The target was a YopX protein domain-containing protein from Bacteroidales.

Target sequence: MIKELRVGNYVAYKGKPSLVCALDYDPKLRKENISVVYKWGEPPYKTNGDIQPILLTEKLVLQCGFNQLDDYTFDNDEMEITQDWDDQTVYYITTHANEYTVSGHRIEYLHQLQNAYFCLSGGKELEVNL

Starting minibinder sequence: SREEERMGVAMRILRGATYGKQLDIIEELLREGKVSEEQVAAVMRELAEEVLEIAKGYDLSSKAERRRFGEIVRAQFQKKVARLAREA

In silico complex, binder last:
């Protein structure tokens, strides 16, 4: 998980959504340190690795500004995702724009959705309205 | 149009019903070089043509019928992936 994080990603810290605000590497300990804030402008917390990813839900996907196209399909300006038919926390990102697709990148967590949007949009940040 | 909307729904069901285990098998076969992208594209086109014809017999405005159609797509996809894997 730590290798997947960027500044601005959401993670849970002490049971609450928080934003990654710093990623440090300590060369002596060969260890990555993660700092979070609950809100931009507030003092950060230097975590001791006790963060958790935030599972996607349909509610959260909608709070990220996606429109629901049908029972399982959601889209926005840059991407289309499809909820797994059997596991409501699993989503697949459509990676081809044609009529028939053979591939879809599997995600489960809010930070993965944020990073996919960042990549596919050419650098835009997903607006997350918690 | 209504027909364009029905095709769009059927296409989304096709995509959603094919994600998961069987797609993972295809991706591994591709990674190992046992099948080509062209072979996979041909299988997916064949699947789409077959199941979109079947979709004409379903009322895709009905949630229960959308689910049943999706189950048929999953079953057909499984058969095609099994054939592809045997021939690899």
């Amino acid at each position: 998980m730590i290798k997947e994080l960027r500044v601005g990603n959401y993670v849970a810290y002490k049971g609450k959504p928080s934003l990654v605000c710093a990623l440090d590497y300590d060369p002596k300990l060969r260890k990555e340190n993660i700092s979070v804030v609950y809100k931009w402008g507030e003092p950060p917390y230097k975590t001791n690795g006790d963060i958790q990813p935030i599972l996607l839900t349909e509610k959260l996907v909608l709070q990220c500004g996606f429109n629901q196209l049908d029972d399982y399909t959601f889209d926005n300006d840059e991407m289309e995702i499809t909820q797994d038919w059997d596991d409501q926390t699993v989503y697949y990102i459509t990676t081809h724009a044609n009529e028939y697709t053979v591939s879809g990148h599997r995600i489960e967590y809010l930070h993965q959705l944020q990073n996919a949007y960042f990549c596919l949009s050419g650098g835009k940040e997903l607006e997350v309205n918690l | 149009s209504r027909e364009e909307e029905r095709m769009g729904v059927a296409m989304r069901i096709l995509r959603g019903a094919t994600y998961g285990k069987q797609l993972d098998i295809i991706e591994e076969l591709l990674r190992e070089g046992k099948v080509s992208e062209e072979q996979v594209a041909a299988v997916m086109r064949e699947l789409a043509e077959e199941v979109l014809e079947i979709a004409k017999g379903y009322d895709l405005s009905s949630k229960a019928e959308r689910r049943r159609f999706g189950e048929i797509v999953r079953a057909q996809f499984q058969k095609k992936v099994a054939r592809l894997a045997r021939e690899a």

All structures and binding outcomes described here were computed, and none was measured.

Trial 1 changed binder tyrosine 19 to aspartate, and the variant's predicted grip on the target loosened. From the loop after helix 1, the tyrosine had rested against target Thr82, Tyr92 and Gly104 and hydrogen-bonded to Thr94. The variant could not be placed reliably, but a short, charged side chain was probably a poor substitute for a ring covering this uncharged patch.

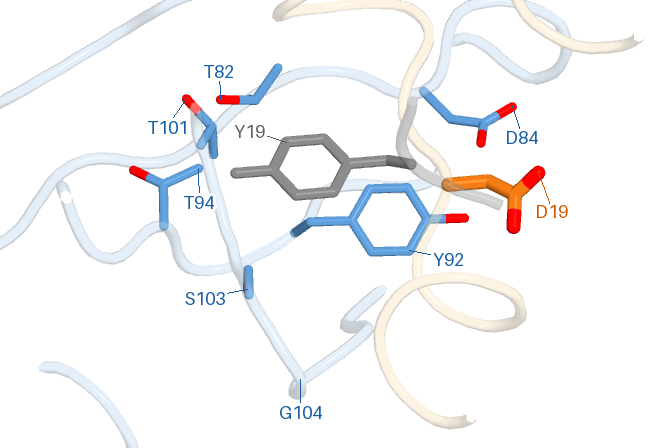
Binder tyrosine 19 to aspartate, with the old side chain in gray, the new one in orange, and target residues including Thr82, Tyr92 and Thr94 in blue. Each close-up shows one of several predicted models, with close polar atoms joined by dashes; some don't hold up in repeat predictions, and the text doesn't count them.

Trial 2 changed leucine 23 to methionine in binder helix 2. Modelled binding paralleled that of the baseline, the best design so far, and leucine stayed. Leucine had lain against target Val102 and Ser103, whereas methionine only grazed Val102, suggesting that a close fit here was not critical.

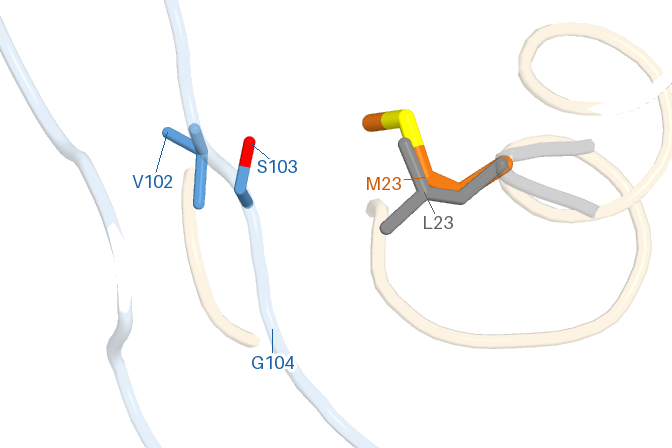
Binder leucine 23 to methionine, with target Val102, Ser103 and Gly104.

In trial 3, our model estimated that changing glycine 16 to arginine in binder helix 1 boosted binding. Glycine had scarcely reached target Thr82 and Trp85. Arginine packed against both and against Tyr72, and hydrogen-bonded to the target backbone at Gln83 and Asp84. Its long stem and polar tip seemed well matched to a site offering both aromatic rings and backbone oxygens. Target Trp85 also gained contacts with binder Glu71 and Arg74 while losing one with Ile13. This variant became the baseline.

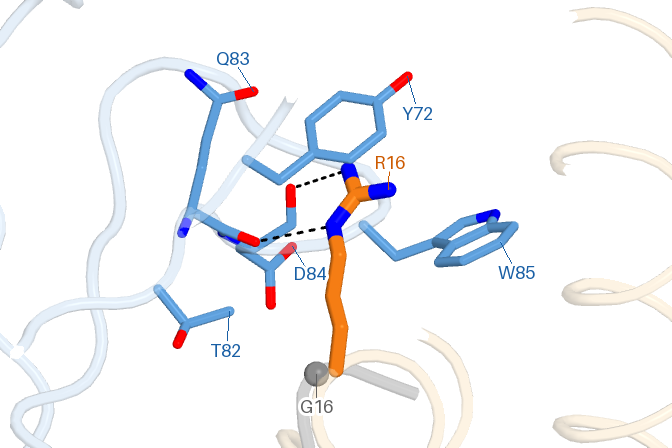
Binder glycine 16 to arginine, with target Tyr72, Thr82, Gln83, Asp84 and Trp85.

After trial 4 changed glutamate 71 to isoleucine in helix 4, the binder was predicted to hold the target more loosely than the baseline did. Glutamate had both leaned on target Trp85 and hydrogen-bonded to it. Isoleucine's side chain cannot form that bond, a possible explanation, although no dependable structure was available to check it.

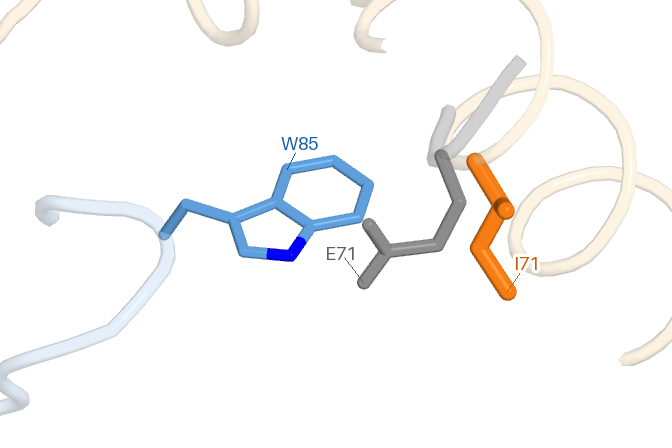
Binder glutamate 71 to isoleucine, with target Trp85.

Trial 5, arginine 16 to proline, was predicted to leave the design a poorer binder than the baseline. Its position on the target was uncertain. Proline lacks the reach and hydrogen-bond donors that had tied arginine to target Gln83 and Asp84, and it may also have distorted binder helix 1.

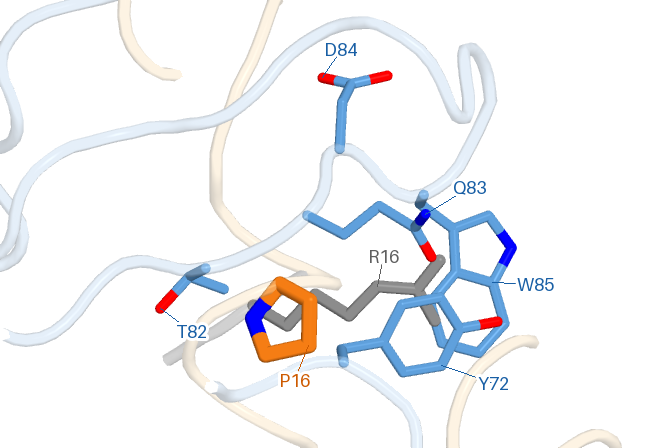
Binder arginine 16 to proline, with target Tyr72, Thr82, Gln83, Asp84 and Trp85.

In trial 6, the binder carrying leucine 30 to arginine showed essentially no change in computed affinity compared with the baseline. Neither side chain at this helix 2 position touched the target consistently, so the added charge apparently found no partner. The mutation was not kept.

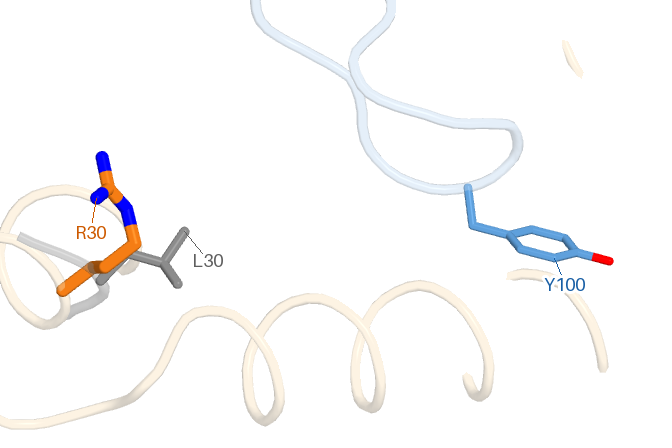
Binder leucine 30 to arginine, with target Tyr100.

Trial 7 changed glutamate 37 to leucine in binder helix 3, and the modelled grip loosened. Glutamate had made no lasting contact with the target, and the variant had no well-defined binding arrangement, so the contacts did not explain the loss.

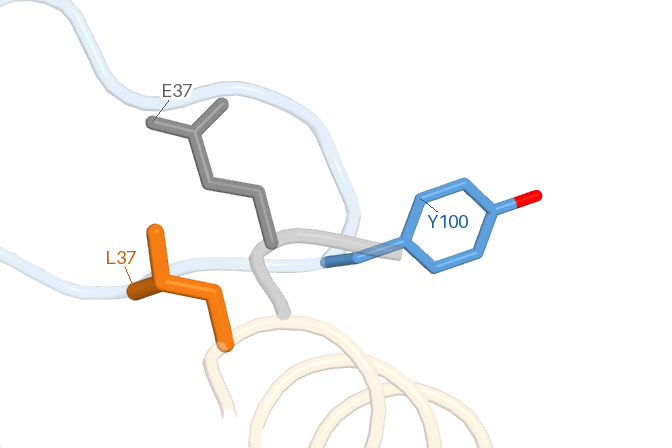
Binder glutamate 37 to leucine, with target Tyr100.

Trial 8 combined isoleucine 26 to alanine in binder helix 2 with arginine 74 to valine in helix 4. Predicted binding fell far below the baseline's, and no trustworthy complex emerged. Arg74 had lain against target Trp85 and formed a salt bridge with Asp86, which valine could not reproduce. Ile26 had no steady target partner but may have supported the binder's fold. Either mutation, or both, could have been responsible.

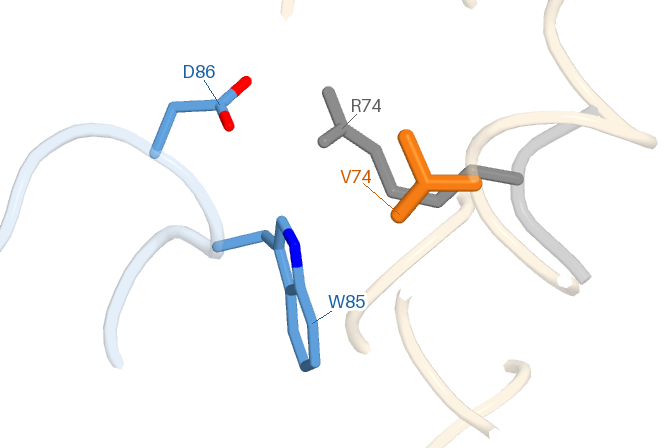
Binder arginine 74 to valine, with target Trp85 and Asp86.

Trial 9 paired valine 9 to alanine in binder helix 1 with glutamate 37 to glutamine. Our model estimated that binding hardly changed, and neither was kept. Neither position engaged the target steadily before or after, although binder Arg12 lost its packing against target Asp70. Read alongside trial 7, this hinted that polarity mattered more than charge at position 37.

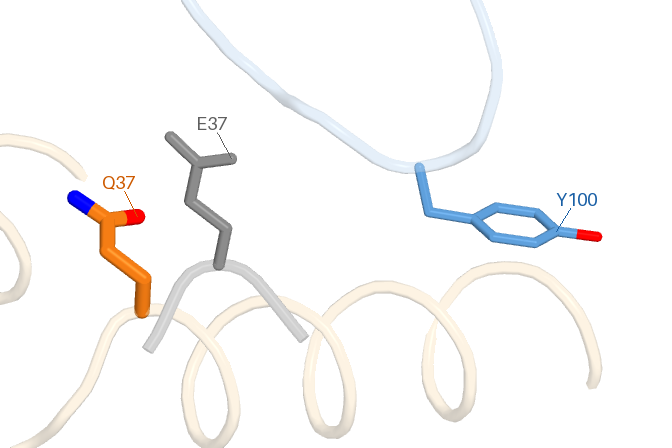
Binder glutamate 37 to glutamine, with target Tyr100.

After trial 10 changed tyrosine 19 to leucine, the binder was expected to hold the target more tightly than the baseline did. Leucine preserved the contacts with target Thr82 and Tyr92 and added Thr94 and Val102, suggesting that a branched hydrocarbon suited this patch. Binder Arg15 exchanged its salt bridge to target Glu80 for contact with Val102, while binder Met11 and Ile13 met target Tyr100 and Trp85, respectively. Leu19 joined Arg16 in the baseline.

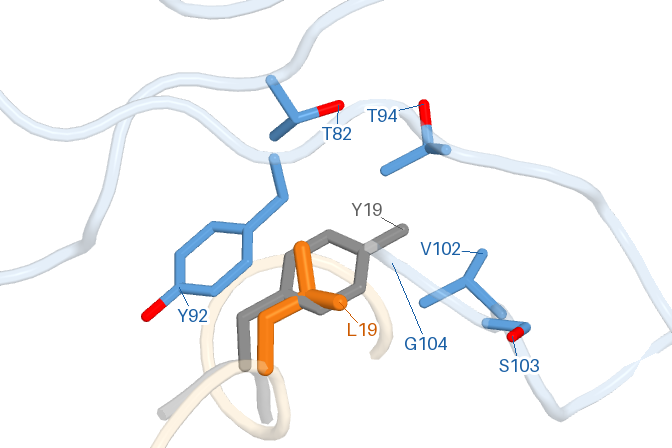
Binder tyrosine 19 to leucine, with target Thr82, Tyr92, Thr94 and Val102.

Against that baseline, trial 11, isoleucine 13 to tyrosine in helix 1, was predicted to yield a far poorer binder. Isoleucine had sat against target Trp85. The larger ring may have crowded the tryptophan, but the variant's placement was too uncertain to show this.

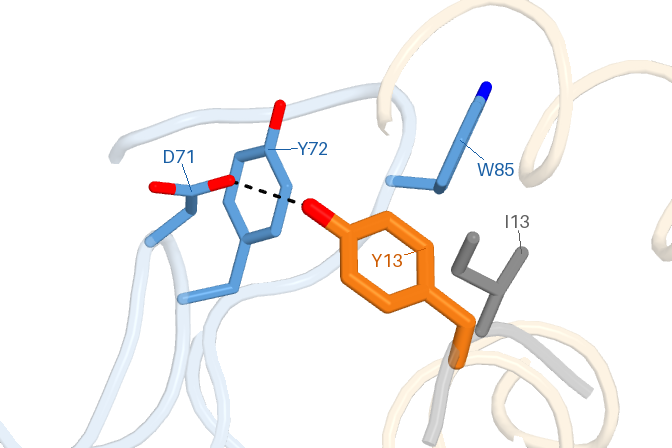
Binder isoleucine 13 to tyrosine, with target Asp71, Tyr72 and Trp85.

In trial 12, the binder carrying arginine 67 to glutamate in helix 4 showed about the same predicted affinity as the baseline. Arginine had packed against target Trp85, hydrogen-bonded to its backbone and paired with Asp86. Glutamate instead packed against and hydrogen-bonded to target Tyr72, close to the like charge of Asp71. The new contacts may have offset the costs, and the baseline retained Arg67.

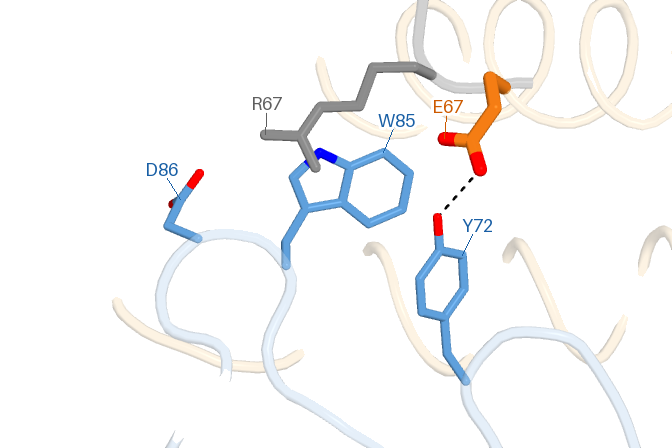
Binder arginine 67 to glutamate, with target Tyr72, Trp85 and Asp86.

Trial 13 combined methionine 7 to arginine in binder helix 1 with leucine 19 to tyrosine, and the computed grip tightened. Where methionine had lacked a regular partner, Arg7 formed a salt bridge with target Glu99. The restored Tyr19 gave up target Val102 but hydrogen-bonded to Thr94, and binder Gly20 gained a backbone hydrogen bond to target Tyr92. Because leucine had outranked tyrosine earlier, the salt bridge was a plausible contributor, though Arg7 was not tested apart from the reversion. Both mutations were carried forward.

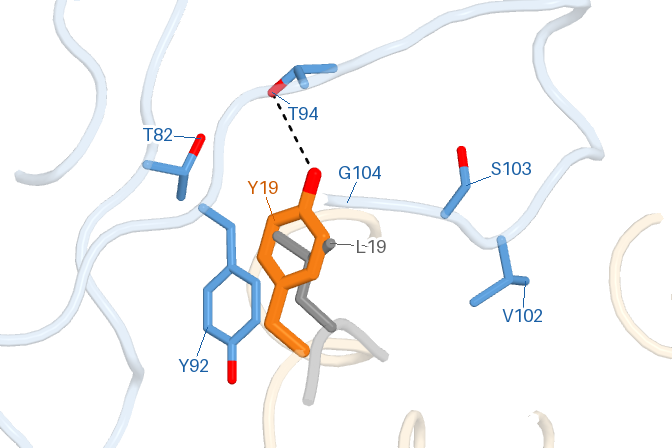
Binder leucine 19 to tyrosine, with target Thr82, Tyr92, Thr94 and Val102.

Trial 14 joined tyrosine 19 to glutamine with arginine 45 to glutamate in binder helix 3. In modelled binding, the variant underperformed the baseline. Gln19 touched target Tyr92 and Val102 but lost Thr82 and Thr94, and binder Gly20 lost its hydrogen bond. Glu45 lay against target Tyr100, as arginine had. Poorer loop packing or added negative charge near an acidic surface could have been the cause.

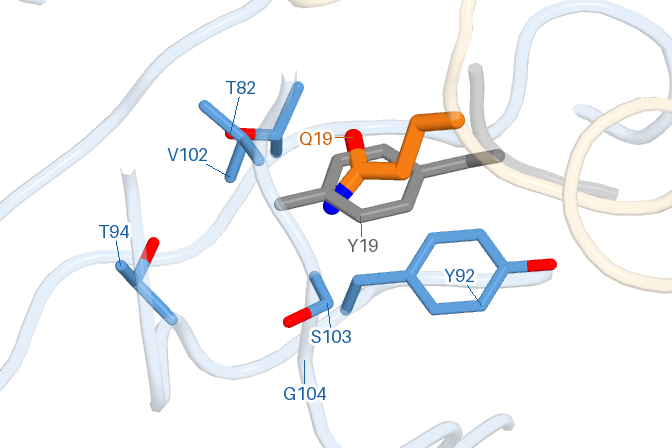
Binder tyrosine 19 to glutamine, with target Thr82, Tyr92, Thr94 and Val102.

Trial 15 changed tyrosine 19 to phenylalanine and, in binder helix 4, arginine 83 to lysine. Our model estimated that the pair greatly diminished binding. Phenylalanine lost the hydrogen bond to target Thr94 but kept Thr82 and Tyr92 and added Val102 and Gly104. Binder position 83 had no persistent target contact in either form. Since leucine had done well at position 19 without a hydroxyl, the contacts did not account for so large a drop.

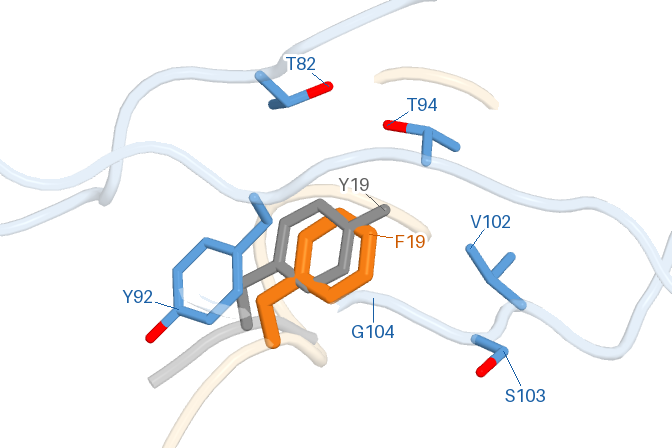
Binder tyrosine 19 to phenylalanine, with target Thr82, Tyr92, Thr94, Val102 and Gly104.

After trial 16 changed phenylalanine 77 to valine in helix 4, the binder was predicted to hold on more tightly than the baseline did. Neither residue made steady contact with the target, but binder Thr18 now met target Val102, and binder Leu23 met target Tyr92. The smaller side chain may have acted indirectly, letting the helices settle differently. Val77 entered the baseline.

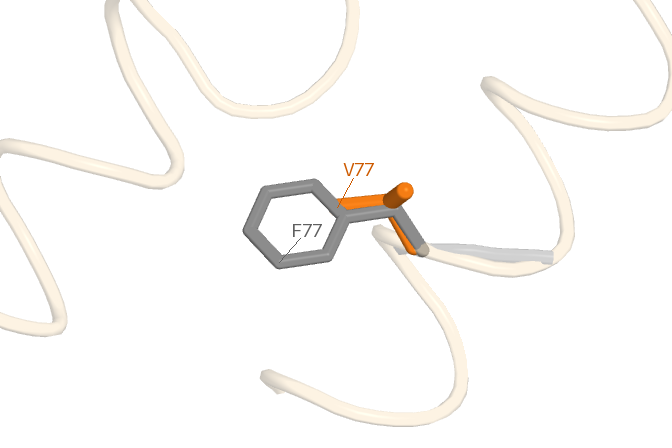
Binder phenylalanine 77 to valine, with no target residue near enough to be drawn.

Trial 17 combined arginine 16 to glutamine with tyrosine 19 to leucine, and was predicted to give a poorer binder than the baseline. Gln16 preserved arginine's packing and its bond to the backbone of target Gln83, but not the bond to Asp84. Leu19 again added target Thr94 and Val102, while binder Gly20 and Leu23 lost target Tyr92, and binder Ala17 lost target Trp85. Glutamine's shorter reach may have mattered, but the two effects could not be separated.

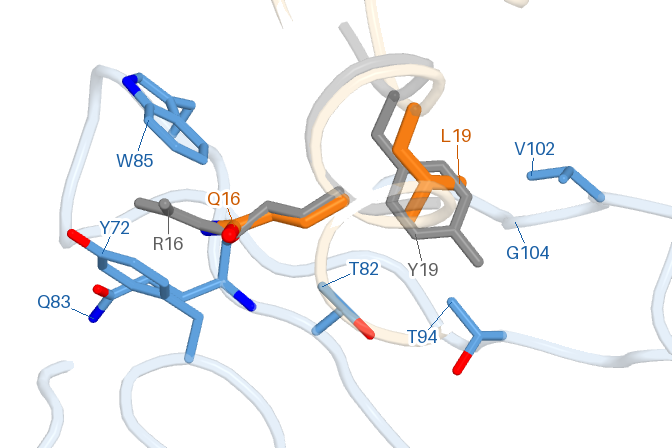
Binder arginine 16 to glutamine and tyrosine 19 to leucine, with target Tyr72, Thr82, Gln83, Trp85, Thr94 and Val102.

The best design overall came from trial 16, and its predicted binding was far better than that of the start. It carried methionine 7 to arginine, glycine 16 to arginine and phenylalanine 77 to valine.

Final sequence: SREEERRGVAMRILRRATYGKQLDIIEELLREGKVSEEQVAAVMRELAEEVLEIAKGYDLSSKAERRRFGEIVRAQVQKKVARLAREA

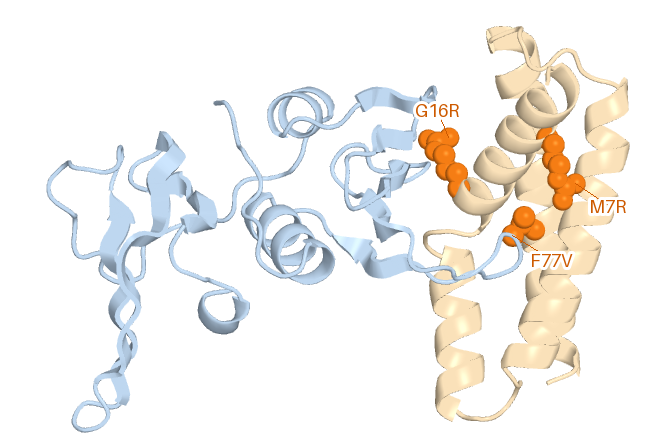
The whole final complex, with the target in pale blue, the binder in pale orange, and side chains that differ from the start as orange spheres.

The predictions favored a binder that met this target's acidic residues with positive charges and covered its exposed nonpolar side chains. Binder Arg7, Arg12, Arg66 and Arg74 paired with target Glu99, Asp70, Asp71 and Asp86, respectively. Binder position 16 did best with arginine, long enough to lie along target Tyr72, Thr82 and Trp85 while bonding to the backbone. Position 19 suited a bulky, largely nonpolar residue, tyrosine or leucine, against target Thr82 and Tyr92. Binder Leu23, Val40, Met44 and Ala48 supplied hydrophobic cover around target Tyr100 and Val102, and away from the interface valine was preferred to phenylalanine at binder position 77.

The predictions argued against proline at binder position 16, aspartate at 19, tyrosine at 13, and the hydrophobic replacements tried for Glu37 and Glu71. Valine at 74, glutamine at 16 or 19, and phenylalanine at 19 also warranted caution, though each was tested only alongside another mutation.